# Fitting a nanobody to a helical antitoxin surface

How does a binder cover nonpolar surface without stranding the charged groups beside it? The target here, a bacterial antitoxin VbhA domain-containing protein, poses this problem at a mostly helical site where small and hydrophobic residues lie among acidic and basic ones.

Target sequence: MPKTANGRVLERLLEPVSSSLNEEAARKLIGLRADRKAQARVEELARKCNEGELTPEERAEYETYVLAGDFIAILQAKARLLLSRRGQRA

Starting nanobody: EVQLVESGGGLVQPGGSLTLSCAASGFTISTFILAWYRQAPGKKRELVAYILVSGGADYMKSVKGRFTISRDNAKNSVYLQMNSLRAEDTAVYYCAAKGFFTPEVYWGQGTLVTVSS

Modelled complex:
Amino acid sequence: MPKTANGRVLERLLEPVSSSLNEEAARKLIGLRADRKAQARVEELARKCNEGELTPEERAEYETYVLAGDFIAILQAKARLLLSRRGQRA
Amino acid sequence: EVQLVESGGGLVQPGGSLTLSCAASGFTISTFILAWYRQAPGKKRELVAYILVSGGADYMKSVKGRFTISRDNAKNSVYLQMNSLRAEDTAVYYCAAKGFFTPEVYWGQGTLVTVSS
Repeated sequence: MPKTANGRVLERLLEPVSSSLNEEAARKLIGLRADRKAQARVEELARKCNEGELTPEERAEYETYVLAGDFIAILQAKARLLLSRRGQRA
Repeated sequence: EVQLVESGGGLVQPGGSLTLSCAASGFTISTFILAWYRQAPGKKRELVAYILVSGGADYMKSVKGRFTISRDNAKNSVYLQMNSLRAEDTAVYYCAAKGFFTPEVYWGQGTLVTVSS
């Protein structure tokens, strides 16, 4: 994983994006879901990682999934916070 | 069946420490973002800390420097080390897990932490 990607850095860098969301966009972002193939693939790569079976190519692929997932989750959390501050209940 | 089971709550004096544990079953946490929330009586549930799949973590302001979230994928568990506890930390603490690119959040049933003289 990239050493520069941590929760505090990602949260700070993503704040301008989240603060520009309107309510409709925030609701759509919160509902995002990867397709079943992506879900299955990331689970397979995670299993291989735990067992020490990742090839270098698979490790790069896994790290990309992890970064993307962490990125989206932070945006979703900020979107939920935005809606909560405006009186919305998720 | 997916479950998150918290443990380690209890009564502790101000300035004391507790470690909360949350064990997952029915799924593997490796691709999940994990969090601790708390809810004090009469208050809304609030996010205390989260830890990303990559291991990056962040905390609410009032607990930074006192609490540490960690994950152990091999034991399928997430932890909250709570130091320098204060009366305002009294709450039911909930473990939460959010999967890769999904709106669903799994919740535990909570463990009570009481900080009192």

All structures and binding outcomes here are computer predictions, with none measured in the laboratory. Each variant is compared with its parent, the best design so far. Mutations are always in the nanobody, whose binding loops are CDR1, CDR2 and CDR3, and numbering is sequential along each chain rather than by an antibody scheme.

## Contacts across the three loops

What happens if we change leucine 52 to lysine in CDR2 and proline 103 to tryptophan in CDR3?

Result: The variant comes out behind in the prediction. In the parent, Leu52 rests against target Asp70 and Ile74, and Pro103 against target Arg33. The variant has no reliable bound structure, and neither mutation can be blamed alone.

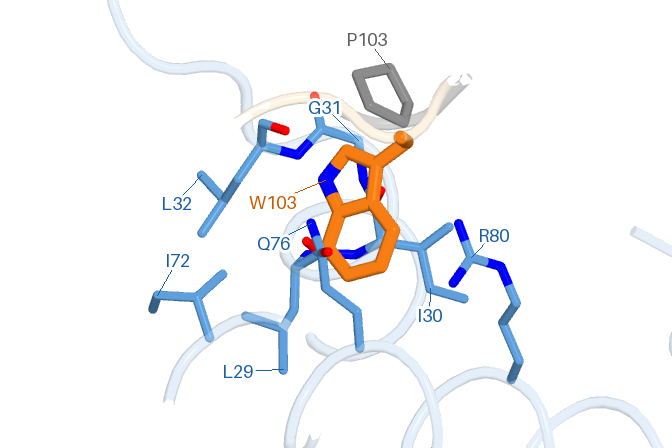
Proline 103 to tryptophan, overlaid on the parent's pose near target Gly31, Leu32 and Arg80, with the old side chain gray, the new one orange and target residues blue. These views use one predicted model apiece and draw its polar contacts as dashes; a bond that most other predictions lack is treated as absent in the text.

What about serine 30 to asparagine in CDR1, with proline 103 to phenylalanine?

Result: The calculation disfavors the pair. At stake are Ser30's hydrogen bond to target Asn50 and the proline's packing, but the new arrangement is too uncertain to show what becomes of either.

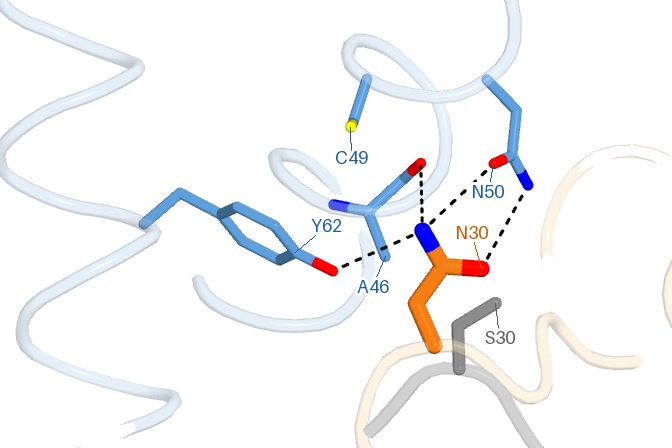
Serine 30 to asparagine, near target Ala46, Asn50 and Tyr62.

How does leucine 52 to histidine fare alone?

Result: It is predicted to be damaging. The new contacts cannot be trusted, but a rigid, polar ring plausibly fits against target Asp70 and Ile74 less well than leucine's branched hydrocarbon.

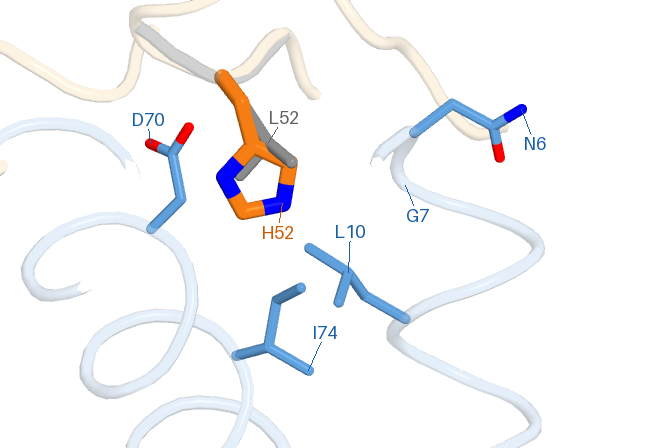
Leucine 52 to histidine, overlaid on the parent's pose beside target Asp70 and Ile74.

## CDR3 and the surface around target Gly69

What follows from changing phenylalanine 101 to glycine and threonine 102 to alanine?

Result: This variant falls behind in the prediction. The parent's Phe101 lies against target Ala34, Ala68, Gly69 and Ile72 and makes a backbone hydrogen bond with Ala34, while Thr102 hydrogen-bonds to target Arg33. Removing the ring and hydroxyl probably sacrifices their interactions, though the variant cannot be placed with confidence.

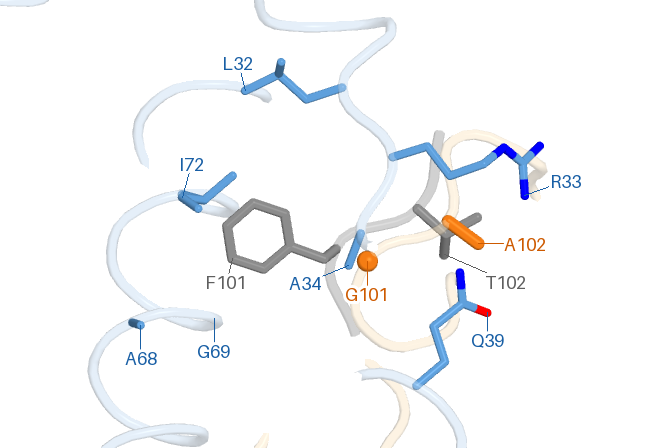
Phenylalanine 101 to glycine and threonine 102 to alanine, near target Arg33, Ala34 and Ile72.

Next door, what does phenylalanine 100 to leucine do?

Result: It is predicted to be advantageous, and this variant becomes the parent. Phe100 touches target Ala34, Val42, Tyr65 and Gly69, with a backbone hydrogen bond to Gln39. Leu100 settles against target Val66 and Gly69, while the binder's Phe101 gains contact with target Tyr65. The smaller side chain may let the neighboring ring seat better.

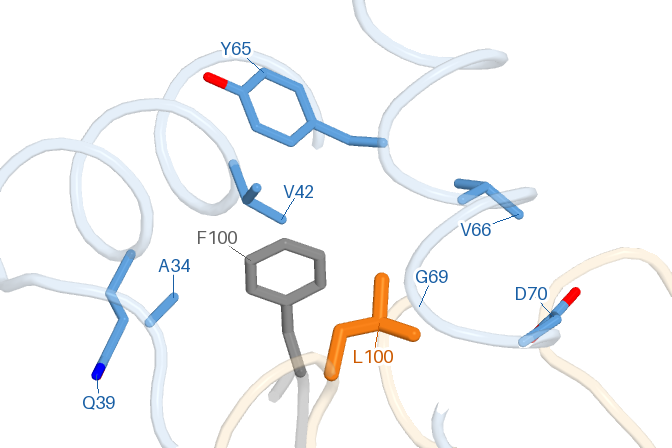
Phenylalanine 100 to leucine, among target Val42, Tyr65, Val66 and Gly69.

What if we combine serine 54 to arginine in CDR2 with leucine 100 to valine?

Result: The combination is disfavored by the calculation. Ser54 hydrogen-bonds to target Asp70 through both backbone and side chain, whereas Arg54 simply leans on target Val66. Val100 trades target Val66 and Gly69 for Val42. Either change could carry the cost.

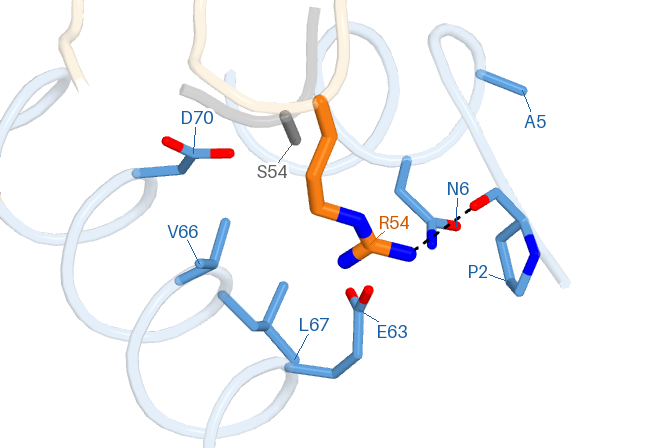
Serine 54 to arginine, near target Val66 and Asp70.

And leucine 100 to tyrosine?

Result: It comes out far behind in the prediction, with no dependable binding geometry. Leucine's place against target Val66 and Gly69 may be a poor fit for a large ring, especially one whose hydroxyl needs a partner.

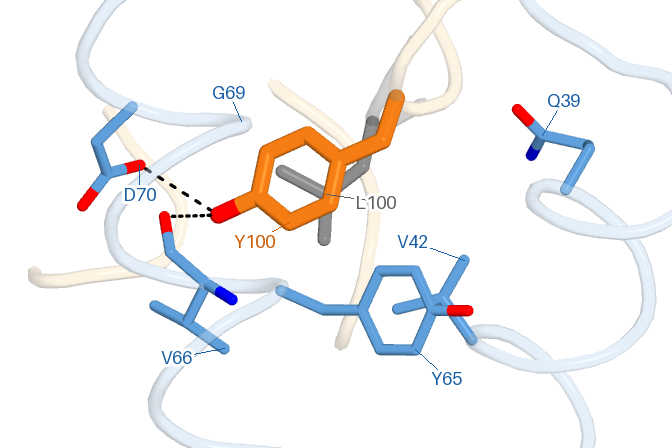
Leucine 100 to tyrosine, near target Val42, Val66 and Gly69.

## Around target Glu43 and Asp70

What do glycine 99 to arginine and phenylalanine 101 to tyrosine do together in CDR3?

Result: The calculation strongly favors them, and both are carried forward. Gly99 has no lasting contact, but Arg99 forms a salt bridge with target Glu43, which the binder's Thr31 now also touches. Tyr101 keeps the ring's packing and the backbone bond to target Ala34, and adds hydrogen bonds to the backbone of target Tyr65 and Gly69. Both look useful, but this variant cannot divide the credit.

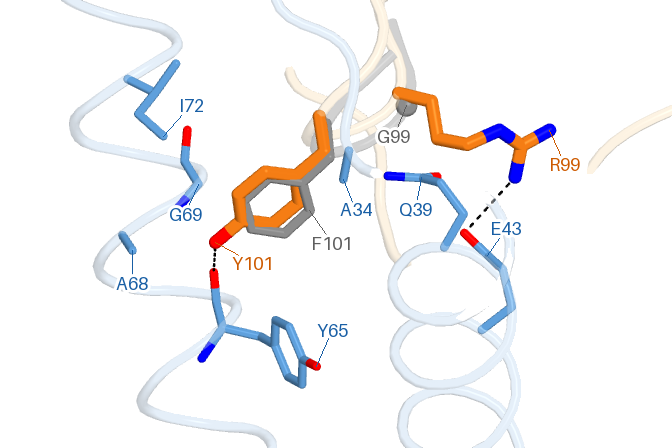
Glycine 99 to arginine and phenylalanine 101 to tyrosine, with target Glu43, Tyr65 and Gly69.

How does arginine 99 to isoleucine compare?

Result: It is predicted to be very damaging. Ile99 contacts target Gln39, Val42 and Glu43, but the salt bridge disappears, the nanobody shifts, and its Thr31 loses a hydrogen bond to Glu43. New packing, here and elsewhere, apparently cannot replace those polar interactions.

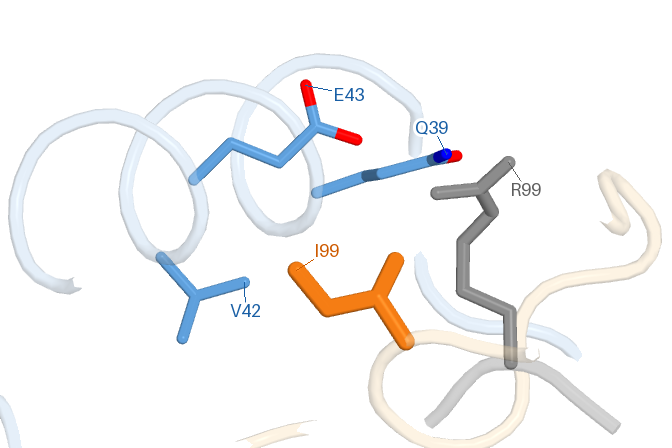
Arginine 99 to isoleucine, beside target Gln39, Val42 and Glu43.

Back in CDR2, what comes of serine 54 to tyrosine?

Result: The variant trails its parent in the prediction. The backbone hydrogen bond to target Asp70 survives but the side-chain bond does not, presumably because tyrosine holds its hydroxyl too far out. Farther away, Thr31 loses its hold on target Glu43, and Pro103 its backbone bond to target Arg80.

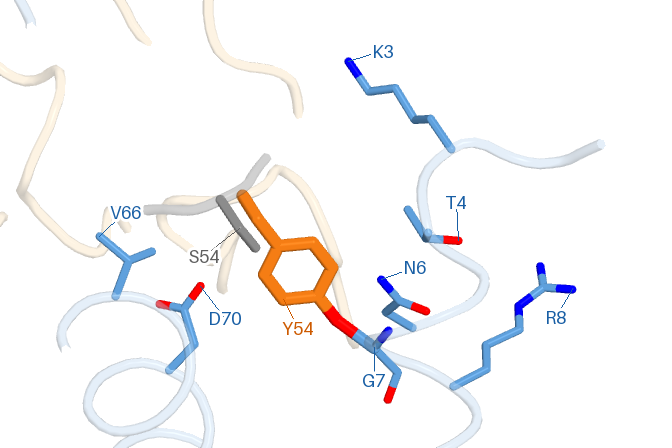
Serine 54 to tyrosine, near target Asn6, Gly7 and Asp70.

What should we expect from leucine 100 to isoleucine?

Result: It is predicted to be tolerated, with no clear gain, so leucine stays. Both isomers touch target Gly69, suggesting that an aliphatic side chain of this size suits the spot with either branching pattern.

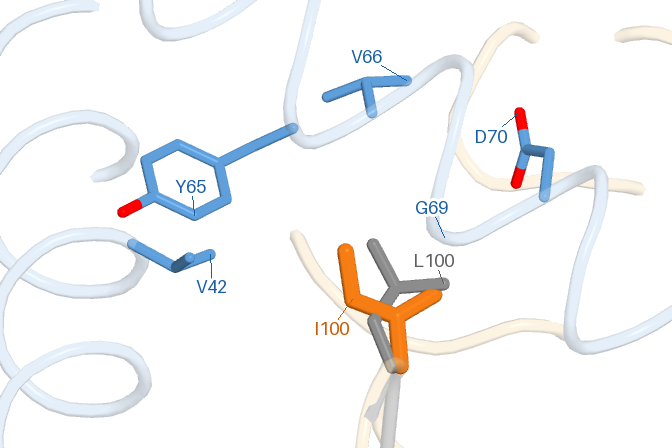
Leucine 100 to isoleucine, near target Val66 and Gly69.

## The rim and neighboring loop contacts

What is the effect of aspartate 58 to asparagine in CDR2?

Result: It comes out ahead in the prediction and becomes the parent. Asp58 has no stable partner, whereas Asn58 rests against target Glu11, so a neutral amide probably relieves repulsion between acids. Elsewhere, the binder's Tyr50, Arg99 and Thr102 gain packing against target Ala77, Glu43 and Gln39 respectively, although Pro103 loses its backbone bond to target Arg80.

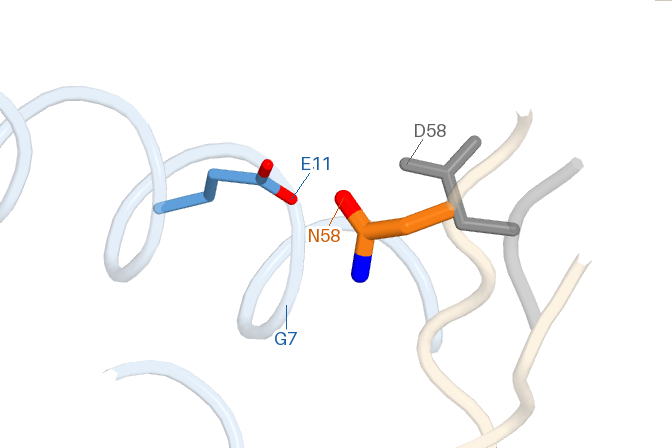
Aspartate 58 to asparagine, beside target Gly7 and Glu11.

How about threonine 102 to serine in CDR3?

Result: The prediction is essentially unchanged, and threonine stays. Thr102 sits against target Gln39, while serine only grazes it and target Leu32 and Arg33. The methyl group seems to contribute little.

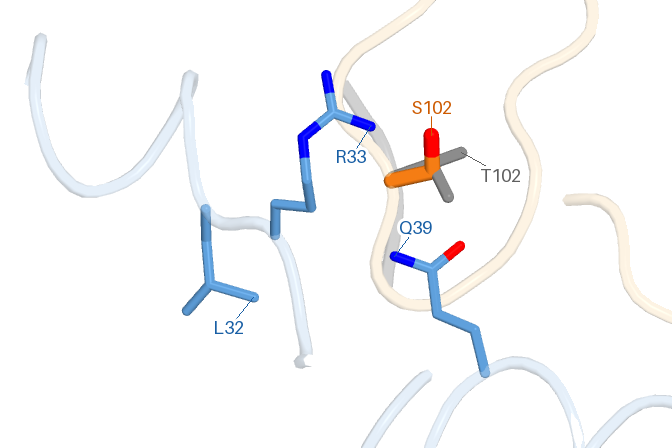
Threonine 102 to serine, near target Leu32, Arg33 and Gln39.

What does glycine 55 to valine do in CDR2?

Result: It comes out level in the calculation and is not kept. Glycine has no persistent contact, whereas Val55 touches target Asn6, Leu10 and Asp70 and makes backbone hydrogen bonds to Gly7 and Asp70. The binder's Thr31 loses packing against target Glu43, but the contacts do not clearly explain the tie.

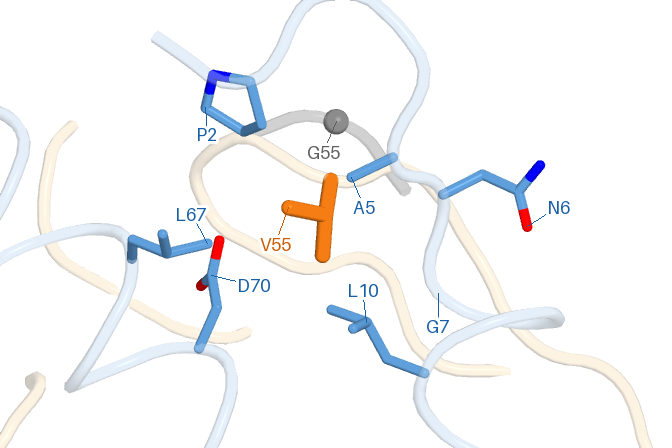
Glycine 55 to valine, with the parent overlaid on the new pose near target Asn6, Gly7, Leu10 and Asp70.

What if leucine 52 to glutamine accompanies valine 53 to tyrosine?

Result: The pair is strongly disfavored by the calculation. In the parent, Leu52 meets target Asp70 and Ile74, while Val53 touches target Val66 and bonds to Asp70 through its backbone. Added polarity or bulk could disrupt this patch, but there is no trustworthy structure to say which.

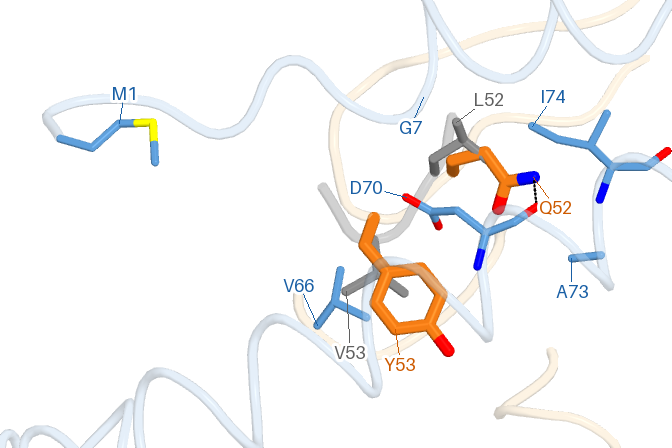
Leucine 52 to glutamine and valine 53 to tyrosine, near target Val66, Asp70 and Ile74.

Returning to CDR3, how does arginine 99 to glutamate fare?

Result: The prediction puts it far behind. The salt bridge to target Glu43 gives way to neighboring negative charges, and the binder loses both Thr31's hydrogen bond to Glu43 and Thr102's contact with target Gln39. Together with the isoleucine variant, this suggests that positive charge matters here.

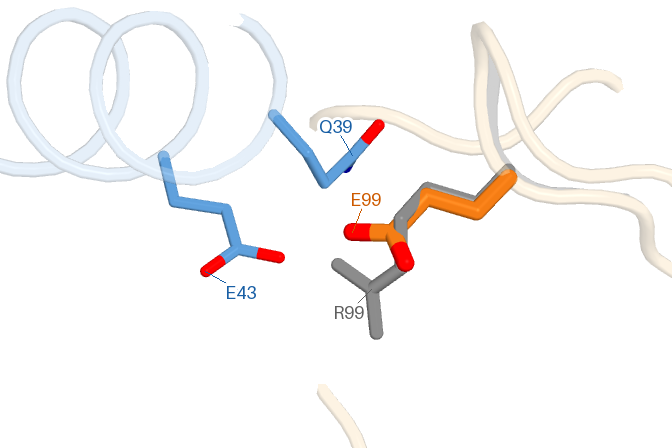
Arginine 99 to glutamate, beside target Gln39 and Glu43.

Further along the loop, what about valine 105 to glutamine?

Result: It is predicted to be neutral, so valine remains. Glutamine turns a glancing contact with target Arg80 into a hydrogen bond, which may be worth little more than the bonds to water it replaces.

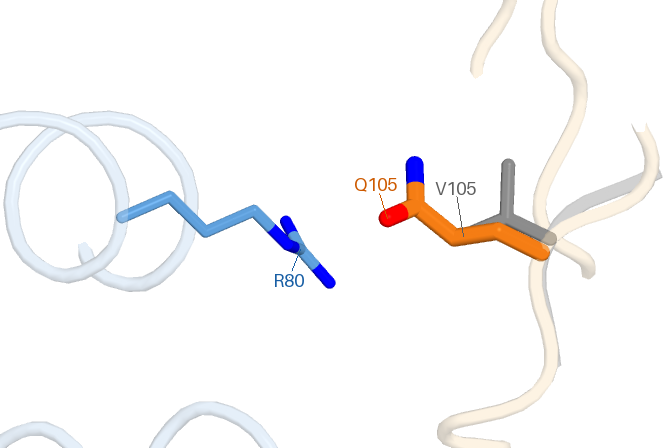
Valine 105 to glutamine, beside target Arg80.

What happens with leucine 52 to methionine and glycine 56 to glutamate in CDR2?

Result: Together they are predicted to be highly damaging, and the bound arrangement is uncertain. Methionine may fit target Asp70 and Ile74 less well, or glutamate may lack room where Gly56 just brushes target Thr4 and Gly7.

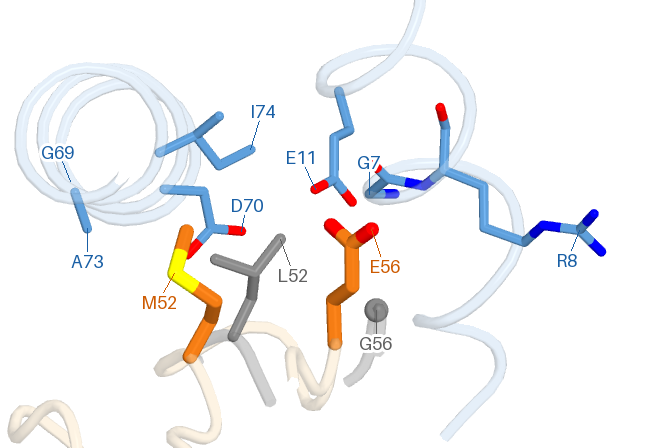
Leucine 52 to methionine and glycine 56 to glutamate, near target Gly7, Glu11, Asp70 and Ile74.

## The whole interface

The best design comes out far ahead of the start in the prediction, with a confidently modelled interface. It carries aspartate 58 to asparagine, glycine 99 to arginine, phenylalanine 100 to leucine and phenylalanine 101 to tyrosine.

Final nanobody: EVQLVESGGGLVQPGGSLTLSCAASGFTISTFILAWYRQAPGKKRELVAYILVSGGANYMKSVKGRFTISRDNAKNSVYLQMNSLRAEDTAVYYCAAKRLYTPEVYWGQGTLVTVSS

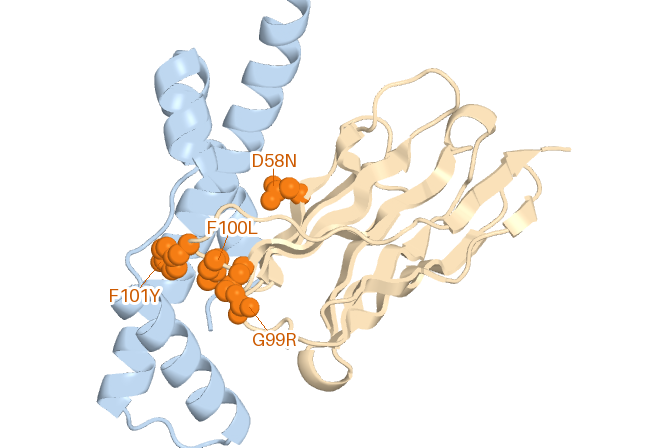
The final complex, with the target pale blue, the binder pale orange and side chains that differ from the start as orange spheres.

So what does this target want? In CDR3, the predictions favor arginine at 99 facing target Glu43, leucine or isoleucine at 100 over target Gly69, and an aromatic ring at 101, where tyrosine also bonds to the target's backbone. The binder's Lys98 and Glu104, never varied, add polar contacts with target Gln76 and Arg33. In CDR2, the predictions favor keeping aliphatic Leu52 and Val53 and the short hydroxyl of Ser54 around target Asp70, with a neutral amide at 58 beside target Glu11.

They argue against acids facing those target glutamates, rings at binder position 100, bulky side chains at 54 and the tested replacements of Leu52. Extra contacts at 55 or 105 bring no predicted gain in binding by themselves.